The surface that this binder covers on its target, the protein with UniProt accession Q9YDZ1, is made of helical segments and neighbouring loops, with nonpolar side chains set among many charged ones. The binder is a helical minibinder of 84 residues.

Target sequence: MVQGLPGEFEDYLYRVIASLYRYAERLVVVDYPSSPTRRSIDLIVSLPGSRVVLIKAIYDASLISKKEVEELSAVANSLGVSAVIIAERMGREDLLTGVVYDRYGVNMVNLETFENFVSGREEVYVTRYKDIYTVSISSEKLREKRLEKGLSLGHLAYMLKTSRKSIYEYERGVMSPSVEKAEKLVDILGEEILEPIDILTSPRKPVSKRDFDKPEEALVGEKLLELGFKVSHAKRTVVDLVAGRSGEEGVGSRIMIVVKRSREGRERMMSRIMKGVKMGSILSSSLYAVVNREEKSLIKDIDYTKTIVKDVREFINDVSRGRVEENEE

Starting binder sequence: SPEAIERIFEAESIVVRAFEREEQGRLEEAMEKYREAVRILEEVLEKVLPRIDSEEERRVIEFLREAIELYLEFVEELEKQLGE

In silico complex, binder last:
């Protein structure tokens, strides 16, 4: 692994922060681990409308592996929040403004696209899929406008120099037109057929791995799964385990857990706890430090009003009784 | 090895069942389940130790030792409660 990536790559996170600062209601930097190519999450932002987004920010997205993106996706899914990758390039290709790309199931856009989207200056309509660019259209409005113009499927297909099957598939939402075909459709039917892409949709990944690093995590994770939480192990961020459970109107509760990692000293663990408190605050999530009796002395200086310190048995007892966080002022 | 992994999962399942016994106040049953889980992990450790050749095998051994220590702490806590 190469450490100390060129300053251009390290400065990119700063550019993203500076750009988003004015639009986010809250912004938390997750700067752990220290290597940008080994972190799954760089930023968490709260946007107007109570939309929380986990962000991976890296100039060249080819430098992050599938494992980092899978962790980003799994964490977002377990917590019931959105994830996005902000990048300027993927290997030899520059990312185009106004285009949504895919990186292992997570939406990826350049910074200008993201900024234009969150500021409301521009909607996003274009996706790069398998080396072609397609345009998002409303199946309902396409059919409606075609019928208003008195055009049959065959007549419209003739005008676009495409097949009736293609028009049928556009109207069913099974296929999206190329940019060239979409321009012709707009010329004929109007811009109302265009449908904006919501780049902040939640990624979806199965949460069923049993590769926990510590037995404490494994036991806690198994119990939380039994209780109906979505659970993800995290190796590339400040917390070790995240869990979320659906409530009546979405995610009902969120838990984040820190355990002492192998050969981790007091300062490093305390640093992760402090950073985890910030992450939990923006996510409205309880932060637990699950430690054994000997490890409690390592963390005796923490603010107990923001971090709940339990051993495994105490944690299991709390969650079995429905008490996953007690935040009393 | 797949067999070792299956045994580790078996021990974890036993421990989760022990938590249930403990919650029900059936402390002696819980303690026996913790000890059963320890015996399973000790068997796995004995099979893995002579074959240490990779970093991954070293990580598994570290996990096993930590898990055995943890489960024995659970037994110790219950022994104190029963000996009061």
């Amino acid at each position: 692994m190469v450490q100390g990536l060129p300053g251009e790559f390290e400065d990119y996170l700063y550019r993203v922060i500076a750009s988003l600062y004015r639009y986010a209601e809250r912004l938390v930097v997750v700067d752990y681990p220290s290597s940008p190519t080994r972190r799954s999450i760089d930023l968490i932002v709260s946007l107007p409308g109570s939309r929380v987004v986990l962000i991976k920010a890296i100039y060249d997205a080819s430098l992050i592996s599938k494992k980092e993106v899978e962790e980003l996706s799994a964490v977002a899914n377990s917590l019931g929040v959105s994830a996005v990758i902000i990048a300027e390039r993927m290997g030899r290709e520059d990312l185009l403004t106004g285009v949504v790309y895919d990186r292992y199931g997570v939406n990826m856009v350049n910074l200008e696209t993201f900024e234009n989207f969150v500021s409301g200056r521009e909607e996003v309509y274009v996706t790069r899929y398998k080396d072609i660019y397609t345009v998002s259209i409303s199946s309902e409005k396409l059919r409606e406008k075609r019928l208003e113009k008195g055009l049959s499927l065959g007549h419209l297909a003739y005008m676009l120099k495409t097949s009736r099957k293609s028009i049928y598939e556009y109207e069913r939402g099974v296929m999206s037109p190329s940019v060239e075909k979409a321009e012709k459709l707009v010329d004929i039917l109007g811009e109302e057929i265009l449908e904006p892409i919501d780049i902040l949709t939640s990624p979806r990944k199965p949460v069923s791995k049993r590769d926990f690093d510590k037995p404490e995590e494994a036991l806690v994770g198994e119990k939380l799964l039994e209780l109906g939480f979505k659970v993800s192990h995290a190796k590339r961020t400040v917390v070790d385990l995240v869990a979320g459970r659906s409530g009546e109107e979405g995610v009902g509760s969120r838990i984040m857990i820190v355990v002492k990692r192998s050969r981790e000293g007091r300062e490093r663990m305390m640093s992760r706890i402090m950073k985890g408190v910030k992450m939990g605050s923006i996510l409205s999530s309880s932060l637990y430090a699950v430690v054994n009796r000997e490890e409690k002395s390592l963390i005796k200086d923490i603010d107990y009003t923001k971090t709940i310190v339990k051993d495994v048995r105490e944690f299991i007892n709390d969650v079995s009784r429905g008490r996953v966080e007690e935040n009393e002022e | 090895s797949p067999e070792a992994i299956e045994r580790i999962f078996e021990a974890e399942s036993i421990v989760v069942r022990a938590f249930e016994r403990e919650e029900q106040g059936r402390l002696e049953e819980a303690m026996e389940k913790y000890r059963e889980a320890v015996r399973i992990l000790e068997e796995v450790l004995e099979k893995v130790l002579p074959r240490i050749d990779s970093e991954e095998e070293r990580r598994v051994i570290e996990f096993l030792r930590e898990a055995i220590e943890l489960y024995l702490e659970f037994v110790e806590e219950l022994e104190k409660q029963l000996g009061e």

The site takes in target residues from Arg210 to Glu226 and a second stretch that includes Val312, Arg313 and Ile316. The binder meets it with helices 1 and 3. All structures and binding outcomes here are computed predictions, not measurements. Each design is made from the best one so far, called the parent sequence, and is compared with it.

The model suggests that A67M leaves affinity for the target far lower than before. In the parent sequence, Ala67 on binder helix 3 rests against target Pro215. With methionine there, the binder has no reliable placement. A likely reason is that the helix passes too close to the proline ring to accommodate a much longer side chain. Alanine stays.

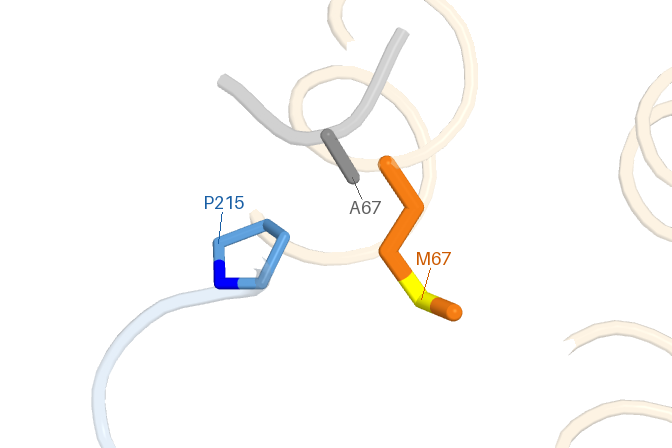
A67M beside target Pro215, with the old side chain in gray, the new one in orange and the target in blue. Here and below, any dashes link polar atoms that lie close in one sampled model; the description keeps to bonds found in a majority of the models.

The predicted effect of E23N on target engagement is a large reduction. Glu23 on binder helix 1 forms a hydrogen bond with target Ser320, whereas the asparagine design yields no trustworthy complex. Asparagine can also hydrogen bond, but it is shorter and uncharged, so reach or negative charge may be what matters here. The change is dropped.

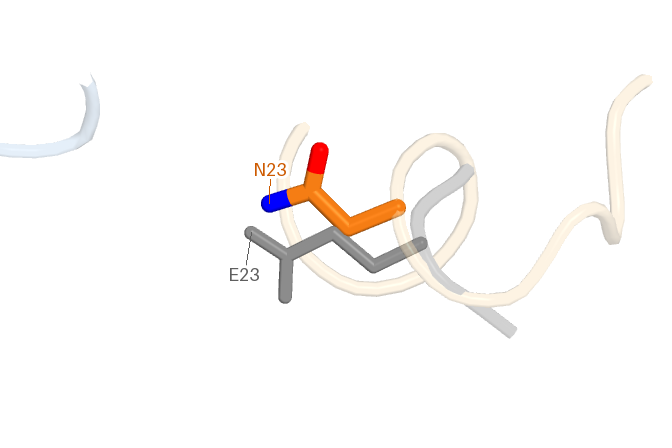
E23N, with the parent binder superimposed on the new pose and no target residue near enough to draw.

Judged against the parent sequence, V16R confers diminished predicted binding. Val16 on binder helix 1 only grazes target Glu222 and Glu226. Arginine reaches Glu226 and forms a salt bridge, but binder Phe9 loses contact with target Arg210, and binder Glu66 loses its bridge to target Lys214. The new ion pair may not repay those losses and the cost of partly burying a charge. Arginine is not kept.

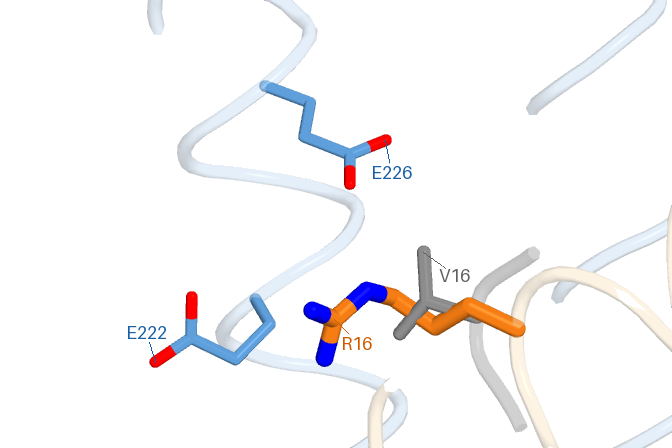
V16R with target Glu222 and Glu226.

The predicted binding outcome for V16L is a large gain over the parent sequence. Where valine hardly reaches the target, leucine lies against Glu222, Lys223 and Ile316. Binder Glu12 and Glu22 also settle against target Leu219 and Arg313, respectively, although Tyr71 and Phe74 on helix 3 give up some packing. Glutamate and lysine have hydrocarbon stems beneath their charged tips, and together with Ile316 these appear to offer a nonpolar seat that leucine is long enough to fill. V16L enters the parent sequence.

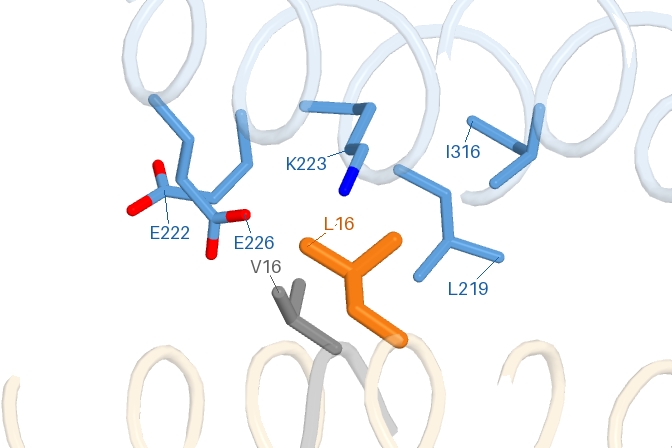
V16L among target Leu219, Glu222, Lys223, Glu226 and Ile316.

According to the model, S13Q/F19Y leaves affinity much lower than before. On binder helix 1, Ser13 has no lasting contact with the target, while Phe19 lies against target Val312, Arg313 and Ile316. The changed binder cannot be placed with confidence. Burying a tyrosine hydroxyl in that largely nonpolar patch could be costly, but the two changes are not tested apart. Neither is carried forward.

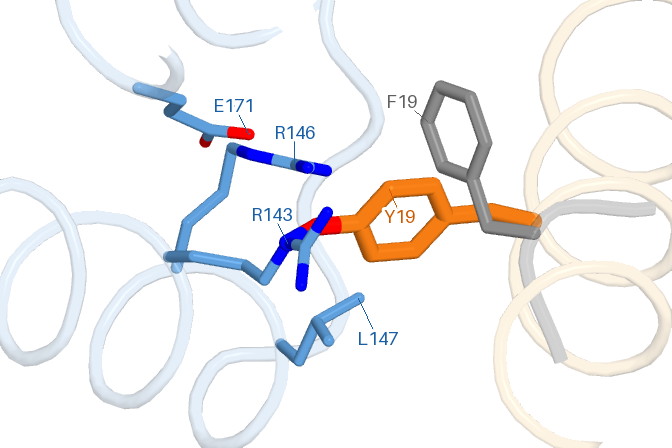
F19Y, with the parent binder overlaid on the new pose and target Arg143, Arg146, Leu147 and Glu171 drawn.

With E23L/L70E, computed target engagement is sharply reduced. In the current parent sequence, binder Glu23 forms a salt bridge with target Arg321, and Leu70 on helix 3 covers target Pro215 and Glu216. No dependable pose emerges after the changes. One removes a charge pair and the other puts an acid beside a target acid in place of nonpolar packing, so either or both could be responsible. Both are discarded.

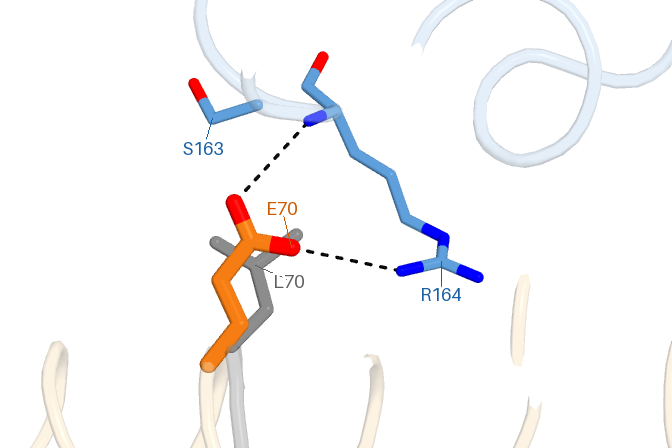
L70E, with the parent binder overlaid on the new pose and target Ser163 and Arg164 drawn.

Set against the parent sequence, S13R/A67Y gives greatly diminished predicted binding. Binder Ser13 has no stable contact to lose, Ala67 sits on target Pro215, and the new complex is too uncertain for its contacts to be read. Crowding at position 67 would agree with the A67M result, though this pair cannot reveal what the arginine contributes. The parent sequence stands.

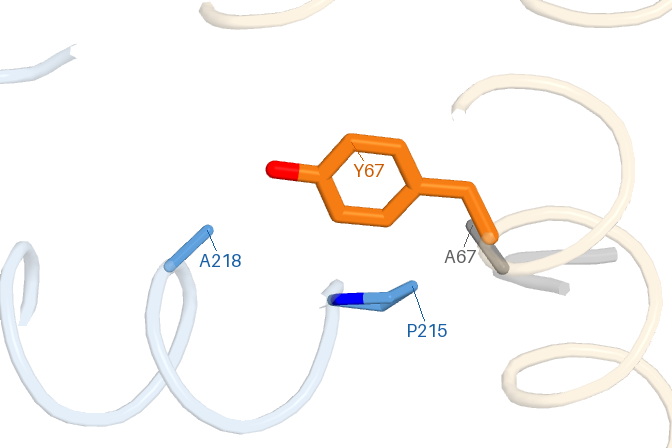
A67Y with target Pro215 and Ala218.

For F9Y/S13R, the modelled binding outcome is a gain. Neither of these helix 1 positions holds a steady contact in the parent sequence. Now Tyr9 lies against target Arg210, while Arg13 runs along target Glu222 and forms a salt bridge with it. Binder Glu12 also pairs with Arg210, although the bridge from binder Glu66 to target Lys214 is lost. The gain plausibly comes from anchoring more of helix 1, and the credit cannot be divided between the two changes. Since Arg13 is acceptable here, Tyr67 becomes the likelier cause of the S13R/A67Y loss. F9Y/S13R joins V16L in the parent sequence.

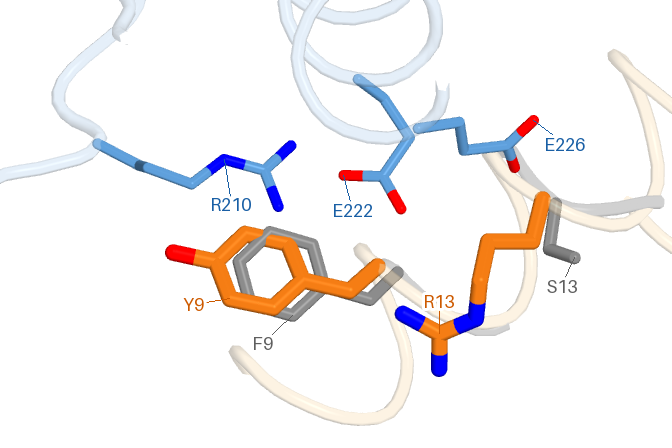
F9Y/S13R with target Arg210, Glu222 and Glu226.

The model suggests that F74L lowers affinity for the target. Phe74 on binder helix 3 presses against target Val312 and Arg313, whereas leucine only brushes Arg313. Binder Phe19 picks up contact with target Leu219, apparently without making up the difference. Nonpolar character alone seems insufficient at a position that uses the reach and broad face of the ring. Phenylalanine is retained.

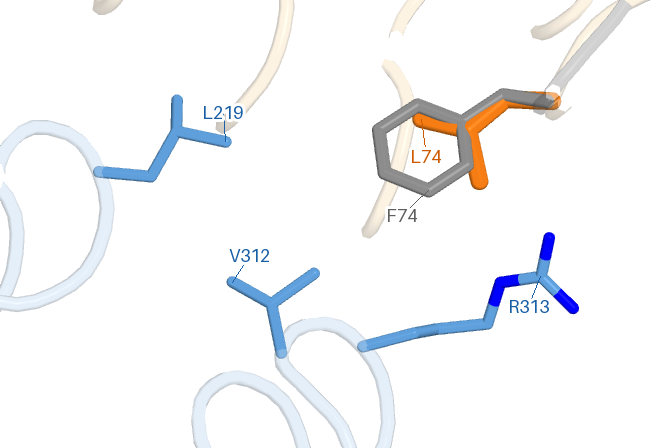
F74L with target Leu219, Val312 and Arg313.

The expected effect of E22L is reduced engagement relative to the parent sequence. Glu22 on binder helix 1 both lies against target Arg313 and forms a salt bridge with it. The leucine design adopts a different pose, with Leu22 touching target Ser271. The charge pair may therefore help to fix the binder's position on the target. Glutamate stays.

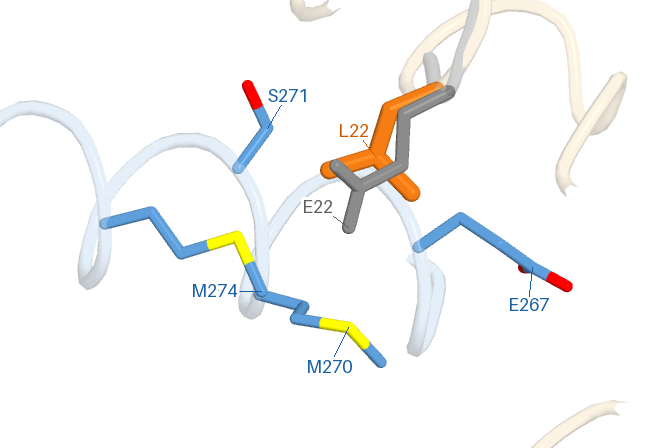
E22L, with the parent binder superimposed on the new pose and target Glu267, Met270, Ser271 and Met274 drawn.

Compared with the parent sequence, E12I confers improved predicted binding. Glu12 on binder helix 1 forms a salt bridge with target Arg210, but it also lies over target Ala218 and Leu219, close to the like charge of Glu222. Isoleucine fits against all three of those residues. Binder Glu6 takes over the pairing with Arg210, and Leu16 gains contact with target Leu219. The likely benefit is that a nonpolar side chain now covers a nonpolar patch while a repulsion disappears. E12I is carried forward.

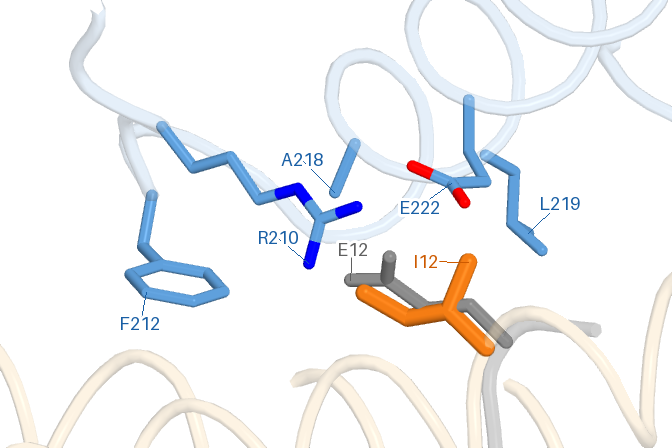
E12I among target Arg210, Phe212, Ala218, Leu219 and Glu222.

The computed binding outcome for L16Y/R17K is a loss against this parent sequence. On binder helix 1, Tyr16 keeps the leucine's partners, target Leu219, Glu222, Lys223 and Ile316, and adds hydrogen bonds to the backbone of Leu219 and Lys223. Lys17, however, does not maintain the salt bridge that Arg17 makes with target Glu226. Binder Glu6 and Tyr9 also let go of target Arg210, and Tyr9 of Phe212. The shorter lysine, a helix nudged by the bulkier tyrosine, or both could outweigh the added bonds. Neither change is kept.

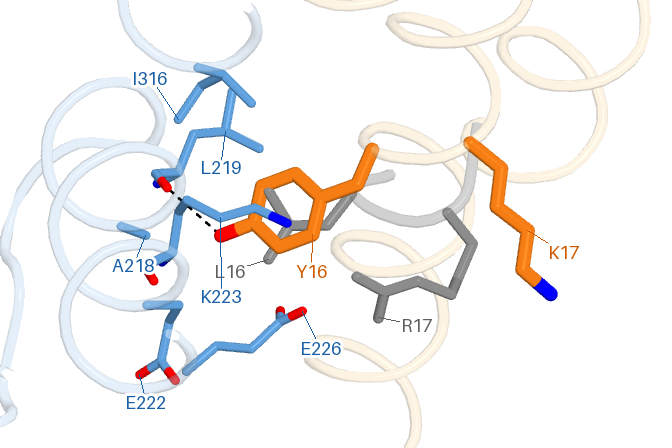
L16Y/R17K with target Ala218, Leu219, Glu222, Lys223, Glu226 and Ile316.

The model indicates that F19L/A67Y leaves affinity far below that of the parent sequence. Binder Leu19 still touches target Arg313 and Ile316 but lacks the phenylalanine's contact with Leu219. Binder Tyr67 remains on target Pro215 and hydrogen bonds to the backbone of Asp213, while Glu6 and Tyr9 lose their hold on the target loop around Arg210. Bulk at position 67 again accompanies a large loss, though thinner packing at position 19 may share the blame. Both changes are set aside.

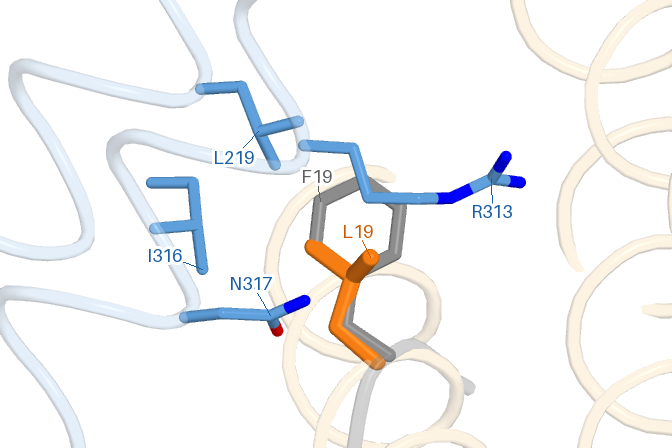
F19L with target Leu219, Arg313, Ile316 and Asn317.

The predicted effect of F19Q on target engagement is a steep reduction. Binder Phe19 spans target Leu219, Arg313 and Ile316, and glutamine keeps only Ile316. New contacts appear along the target loop from Arg210 to Phe212, but the salt bridges from binder Glu6 to Arg210 and from binder Arg13 to Glu222 are lost. This single change suggests that the ring ties the two stretches of the site together in a way that a flexible polar side chain cannot. Phe19 stays.

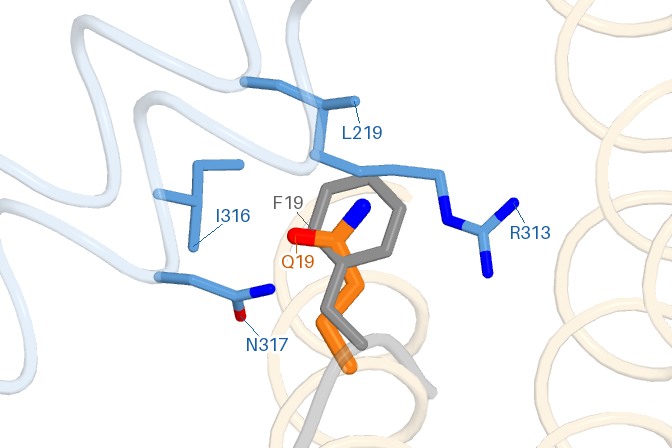
F19Q with target Leu219, Arg313, Ile316 and Asn317.

The best design overall carries F9Y/E12I/S13R/V16L. Its predicted binding is far better than that of the starting sequence, and its interface is modelled with confidence.

Final binder sequence: SPEAIERIYEAIRIVLRAFEREEQGRLEEAMEKYREAVRILEEVLEKVLPRIDSEEERRVIEFLREAIELYLEFVEELEKQLGE

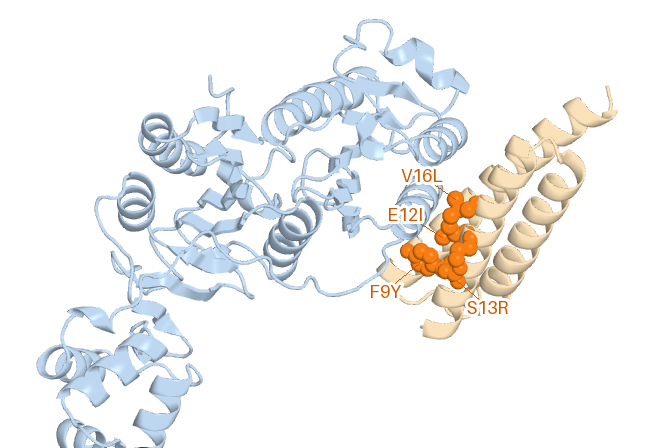
The whole final complex, with the target in pale blue, the binder in pale orange and the side chains that differ from the start as orange spheres.

The predictions favor a binder whose helix 1 lays a nonpolar strip across target Ala218, Leu219, Ile316 and the stems of the nearby charged residues. That means isoleucine at binder position 12, leucine at 16 and phenylalanine at 19. On helix 3 they favor a small Ala67 against target Pro215, with Leu70 alongside, and an aromatic Phe74 that reaches target Val312 and Arg313.

Around this core, the favored design matches charges: binder Glu6 with target Arg210, Arg13 with Glu222, Arg17 with Glu226, Glu22 with Arg313, and Glu23 with Arg321. Binder Tyr9 adds packing against the target loop at Arg210 and Phe212. Support for Tyr9, Arg13, Arg17 and Leu70 comes only from paired changes, and support for Glu6 only from the modelled contacts.

The predictions argue against bulk at binder position 67, charge at 12 or 16, replacing the phenylalanines at 19 and 74, and removing the acids at 22 and 23. They also caution against adding a hydrogen bond or salt bridge at the expense of contacts elsewhere along the interface.